Mutations in a nanobody against a Desulfosarcina carrier domain-containing protein

The starting design is a 124-residue nanobody (VHH) that lays its CDRs and part of its framework against a largely helical face of a carrier domain-containing protein from Desulfosarcina. All structures and binding outcomes here come from computation, not experiment.

Target sequence: MREEEIDRIVLEMLGQVAPEAPLGGIVANLPFRDQFEFDSVDFLSFILKLESQTGLKISEMDYPRLASLAGCRSYLNRA

Starting design: QVQLQESGGGLVQTGGSLRLSCKASGRIAGRAGMAWSRQAPGKQREFVASINNSGSKTYYSGSVKGRFTVSRDNAKETVYLQMNDLKPEDSAVYYCAALDGFFGDDDDPFRLYWGRGTQVTVSS

Predicted structure:
Amino acid sequence: MREEEIDRIVLEMLGQVAPEAPLGGIVANLPFRDQFEFDSVDFLSFILKLESQTGLKISEMDYPRLASLAGCRSYLNRA
Amino acid sequence: QVQLQESGGGLVQTGGSLRLSCKASGRIAGRAGMAWSRQAPGKQREFVASINNSGSKTYYSGSVKGRFTVSRDNAKETVYLQMNDLKPEDSAVYYCAALDGFFGDDDDPFRLYWGRGTQVTVSS
């Protein structure tokens, strides 16, 4: 997956589960939950939407890596 | 211990309705956010809908929004998926999922639970 496509997909999915999130101002290295309201169901929904959109099967052992934009870039770049 | 059991699937005509149930047991009953996903043969698994622990917050994929409604009854430890205006494209095995815990919590680490699935077949 191309890096510019990763950001577009991740931000789109975040916007669907956290519509109040300030998508233009997300700090890449901080967890989403430290930047805006983002509870466990938001996170589950986000992960499942990423799987649907990318076709990847995301191991639950990797979920902590997907809790920030930088982590999502790192994980999805290797796919 | 922790188990998720889907039920309510079946064969239905296009335009029809079905109500799926997911009974959660064990320590996650009534406390976990829940989601529905589906998978048709030869296709990737697809997010359908999700609901938080209290039922106050719901999400839908674009393909089902306006036709499907997720709800929960915590006294019965059950999450429901009401599926209206069904289309052949909705035919799939429907799975419920629960996420217990949250990342970064060493005392309550992530645990993802999946049910075994229930088949929905929509005939044209």

Numbering is sequential along each chain, not by an antibody scheme. Binder A35, L99 and L112 surround target L44, while framework residues F47 and W114 cover target L48. In CDR3, F102, F103 and F110 spread over a patch that includes target R33, F43 and Y63. CDR2 is more polar: S50 hydrogen-bonds to target S45, and K57 forms salt bridges with target D39 and D42. Each design is made from and compared with the best so far, called the reference.

1. I51->H, in CDR2, ranks about level with the reference and is not kept. Either side chain only grazes target V41. Binder R31 and N53 gain hydrogen bonds to target S40 and D39, respectively, while binder N52 leaves V41 and binder K57 loses its bridge to D39. These shifts may offset one another.

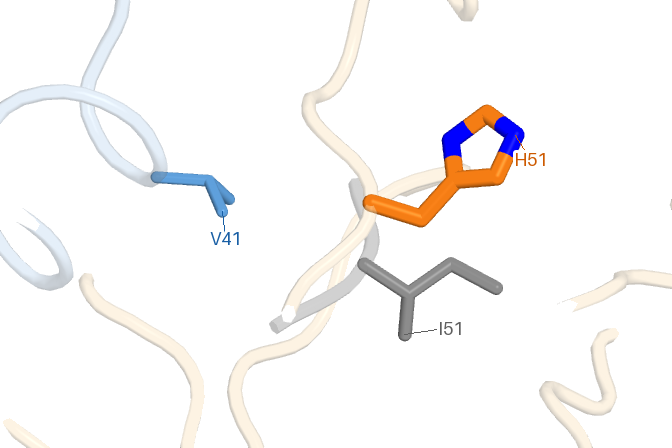
I51->H beside target V41, with the old side chain in gray, the new one in orange and the target in blue. These views use one predicted model apiece and draw its polar contacts as dashes; a bond that most other predictions lack is treated as absent in the text.

2. L99->D, in CDR3, is predicted to bind more weakly. Leucine rests against target L44, whereas the mutant cannot be placed reliably. A plausible cause is the cost of burying a carboxylate beside that leucine, on a face already carrying acidic D39 and D42.

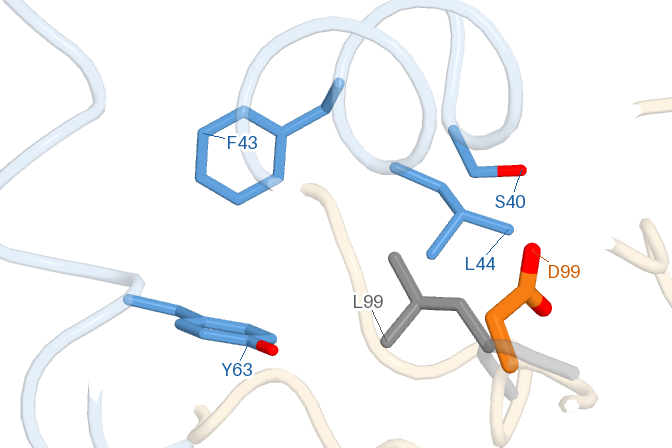
L99->D with target S40, F43, L44 and Y63.

3. A35->L + L112->Q, in CDR1 and CDR3, ranks lower. Both original residues touch target L44, and L112 also reaches target E60 and Y63. With no dependable model of the new complex, crowding at 35 and lost hydrophobic contact at 112 remain equally possible.

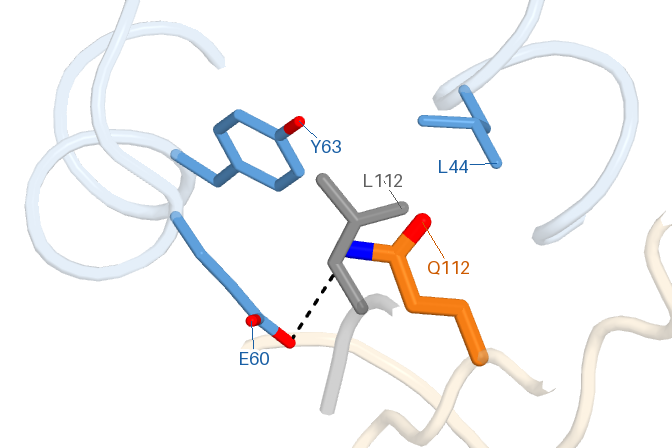
L112->Q with target L44, E60 and Y63.

4. G33->W + F102->M, in CDR1 and CDR3, ranks far lower. G33 lies at the edge of target V41, and F102 lies against target R33, D39 and S40. The mutant's position is uncertain. An indole may not fit where glycine sat, though the two mutations cannot be separated here.

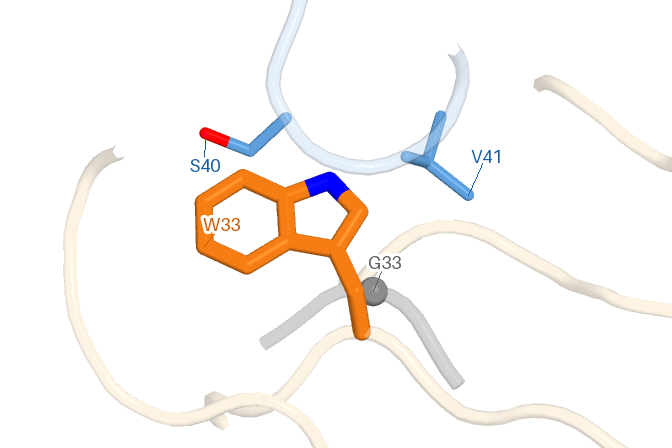
G33->W with target S40 and V41.

5. With Y59->W, in CDR2, predicted binding is weaker. Tyrosine leans on target V17 and hydrogen-bonds to its backbone and to target D42. No trustworthy arrangement emerges for tryptophan, whose larger, rigid ring may be hard to fit among these polar groups.

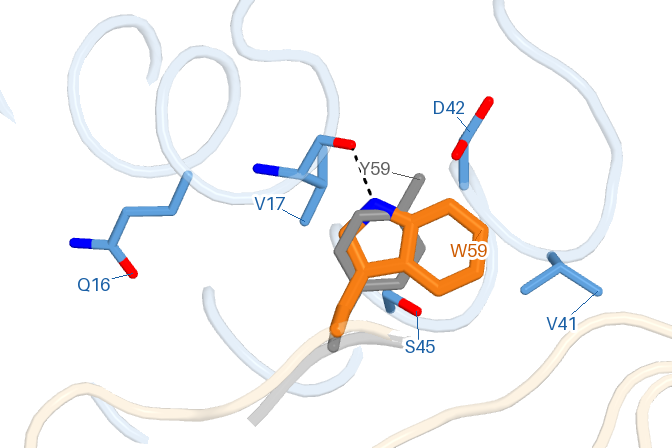
Y59->W with target Q16, V17, V41, D42 and S45.

6. L99->F leaves the ranking essentially unchanged. The ring keeps the contact with target L44 and extends to S40 and V41, but binder W114 parts from target L48. Extra hydrophobic bulk thus fits without a net benefit, and leucine stays.

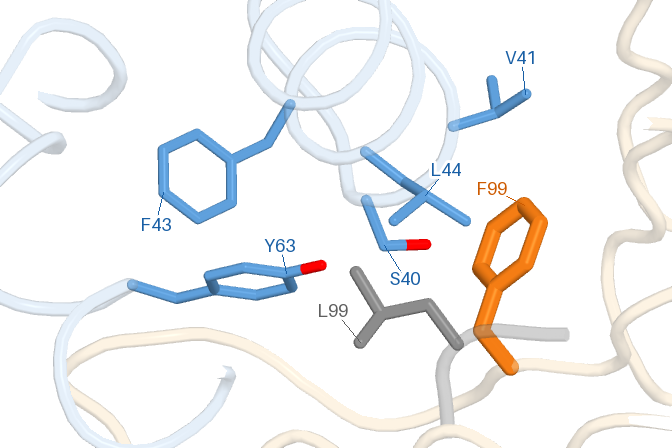
L99->F with target S40, V41, F43, L44 and Y63.

7. G30->S + L112->I ranks alongside the reference and is not adopted. Position 30, in CDR1, has no lasting target contact in either form. Isoleucine holds target E60 and Y63 but lets go of L44, while binder L99 picks up target V41 and binder F110 picks up target S40. An aliphatic residue of the same size appears adequate at 112.

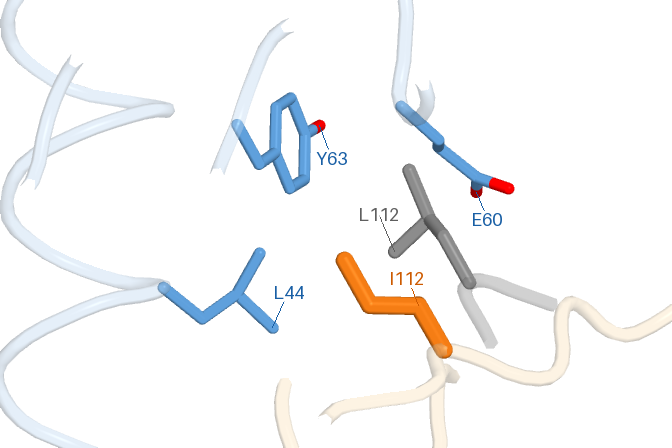
L112->I with target L44, E60 and Y63.

8. F102->Y makes no appreciable difference to predicted binding. Tyrosine stays on target R33 but gives up D39 and S40, and the neighboring binder F103 loses target F43. The added hydroxyl finds no partner on the target, and the lost contacts seem to matter little.

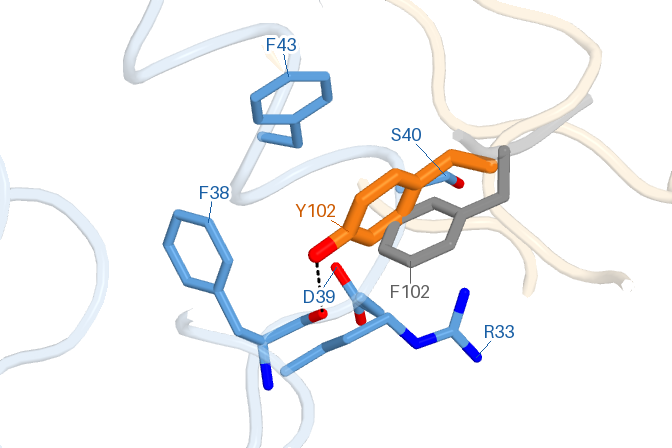
F102->Y with target R33, F38, D39, S40 and F43.

9. Y59->R + F102->L ranks about the same as the reference. Arginine preserves the hydrogen bond to the target V17 backbone, though not the one to D42, and leucine only brushes target R33. Binder F47 also loses its backbone hydrogen bond to target S52, and binder N52 leaves target V41. A flexible donor can apparently serve at 59, and 102 need not be aromatic. Neither mutation is kept.

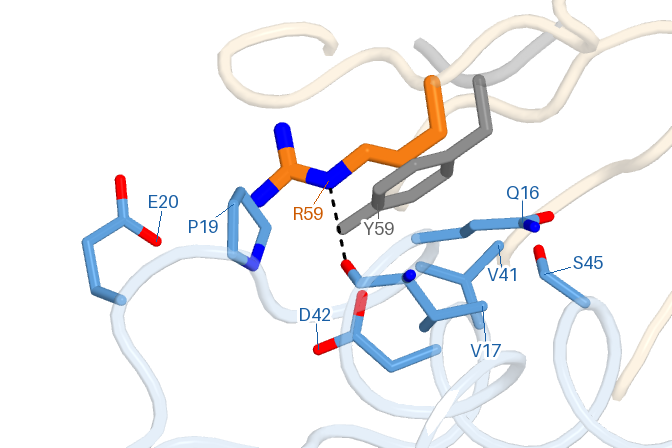
Y59->R with nearby target residues, including V17, P19 and D42.

10. For N52->T + L112->A, in CDR2 and CDR3, the prediction is weaker binding. In the reference, N52 meets target V41 and L112 spans target L44, E60 and Y63; the mutant has no well-defined placement. Other designs lose the N52 contact without penalty, so suspicion falls on the shortened side chain at 112, although threonine may contribute.

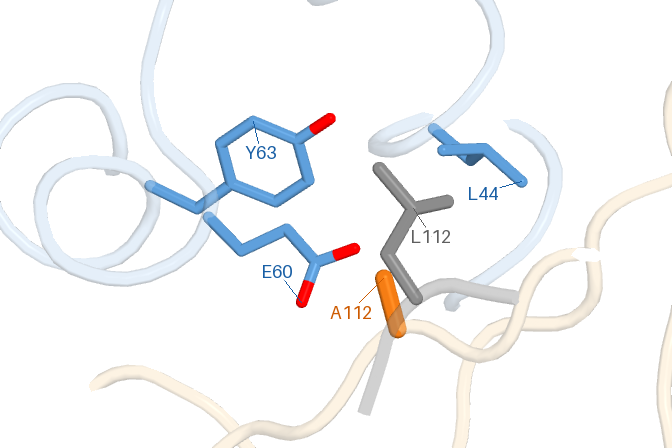
L112->A with target L44, E60 and Y63.

11. F102->Y + F103->G ranks neither higher nor lower. Glycine gives up the contacts of F103 with target F43 and P64 and scarcely reaches R33. Y102 takes over the backbone hydrogen bond to target R33, bonds to the F38 backbone, and lies against R33, F38, D39, S40 and F43. One aromatic ring seems able to do much of the work of the pair. The reference is unchanged.

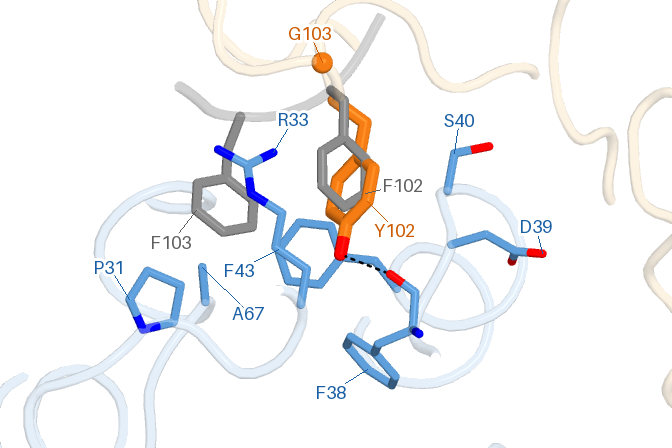
F102->Y + F103->G with target residues including R33, F38, D39, S40 and F43.

12. M34->F + I51->Y, in CDR1 and CDR2, is on a par with the reference and is not retained. Both positions remain marginal to target V41 despite their new rings. Binder R45 gains target L48 and binder N53 gains target D39, while framework hydrogen bonds to target G55 and S52 disappear, along with the contact of binder N52 with target V41.

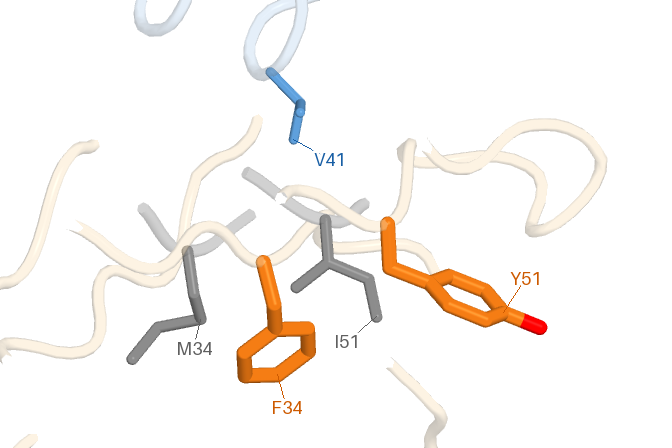
M34->F + I51->Y with target V41.

13. A97->W + F102->S, both in CDR3, is predicted to bind far more weakly. A97 has no persistent target contact, F102 covers target R33, D39 and S40, and the mutant's binding mode is unresolved. Tryptophan could disturb the base of the loop, serine could be too small or polar for the patch, or both.

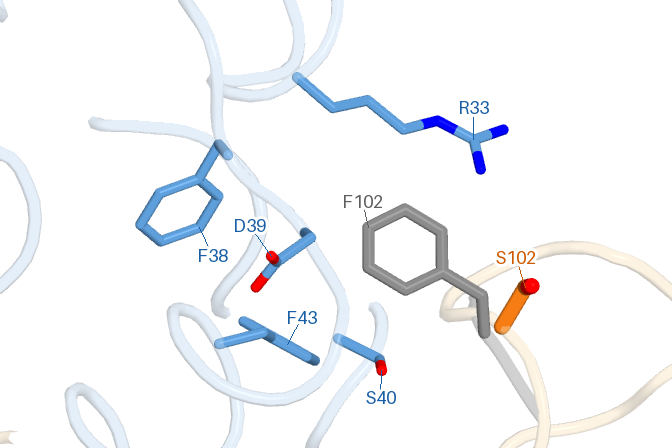
F102->S, laid onto the earlier design's pose, with target R33, F38, D39, S40 and F43.

14. L112->W ranks lower. Leucine fits among target L44, E60 and Y63, but the tryptophan variant yields no reliable complex. Given the tolerance of isoleucine, this single mutation suggests a site with limited room.

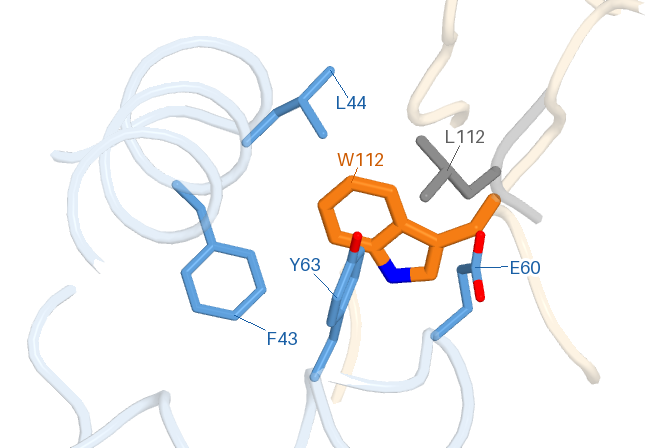
L112->W with target F43, L44, E60 and Y63.

15. L99->Q is predicted to bind more tightly and becomes the reference. Glutamine keeps the contact with target L44. Around it, binder F103 gains target F38 and binder F110 gains target S40 and L44, while binder L112 loses target E60. Unlike aspartate, glutamine is polar without being charged. It makes no new target contact itself, so the benefit may come from a resettling of CDR3.

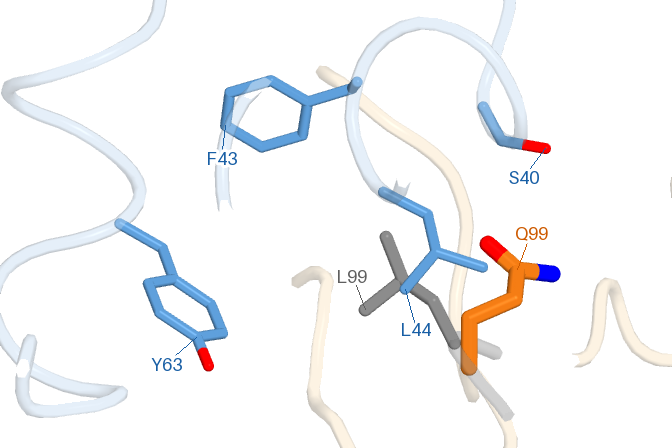
L99->Q with target S40, F43, L44 and Y63.

16. S50->L + I51->L, in CDR2, ranks far below the new reference. S50 hydrogen-bonds to target S45, I51 hardly meets target V41, and the mutant cannot be positioned with confidence. Since 51 accepts histidine and tyrosine in other designs, the likelier cause is the exchange of a small hydroxyl side chain for a bulky hydrocarbon at 50.

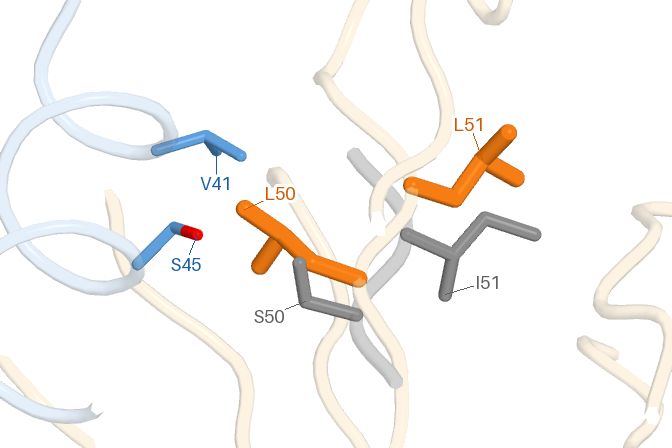
S50->L + I51->L with target V41 and S45.

17. M34->V + Q99->T ranks higher, and both mutations are carried forward. Residue 34 stays peripheral, skimming target L44 before and V41 after. T99 keeps target L44 and adds S40 and V41, and the backbones of binder T99 and D100 now hydrogen-bond to S40. Binder R45 moves away from the like charge of target K57, meets target L48 and hydrogen-bonds to target Y63. Binder F47 loses its bond to target S52, and binder N52 leaves target V41. The short, branched threonine may let the loop approach the helix more closely, but its effect is not isolated from that of valine.

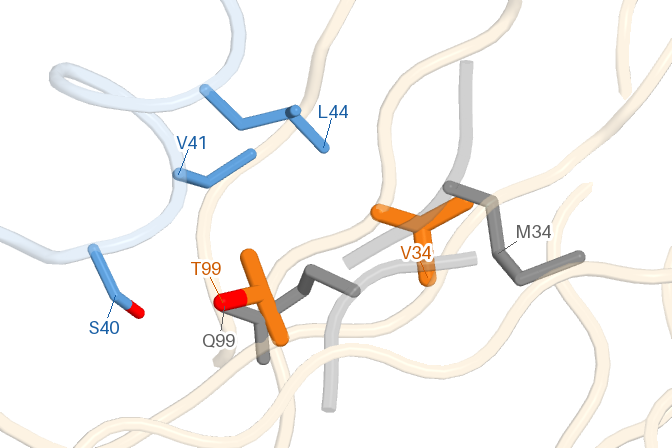
M34->V + Q99->T with target S40, V41 and L44.

The best design overall is design 17, which differs from the start by M34->V + L99->T. It ranks far higher than the starting design, and its interface is predicted with moderate confidence.

Final design: QVQLQESGGGLVQTGGSLRLSCKASGRIAGRAGVAWSRQAPGKQREFVASINNSGSKTYYSGSVKGRFTVSRDNAKETVYLQMNDLKPEDSAVYYCAATDGFFGDDDDPFRLYWGRGTQVTVSS

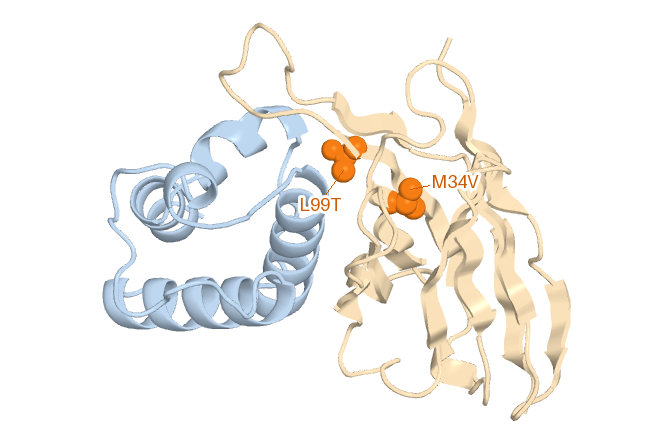
The final complex, with the target in pale blue, the binder in pale orange and the side chains from M34->V + L99->T as orange spheres.

Against this target, the predictions favor hydrophobic cover over F43, L44, L48 and Y63, supplied by binder A35, F47, F103, F110, L112 and W114. Polar contacts border that cover, including hydrogen bonds from the CDR3 backbone to target S40 and a salt bridge from binder R45 to target E51. At binder position 99 they favor an uncharged polar residue that still reaches target L44, with threonine alongside V34 the best combination tried. They also favor a medium aliphatic residue at 112, a donor such as tyrosine or arginine at 59 and, probably, serine at 50. Positions 102 and 103 are more forgiving, though every tolerated variant keeps an aromatic ring at one of them.

The mutations most clearly disfavored are aspartate at 99 and tryptophan at 59 or 112. Added bulk at 33, 35, 50 or 97, and a small or polar residue at 112, also accompany weaker predicted binding, but that evidence comes only from paired mutations.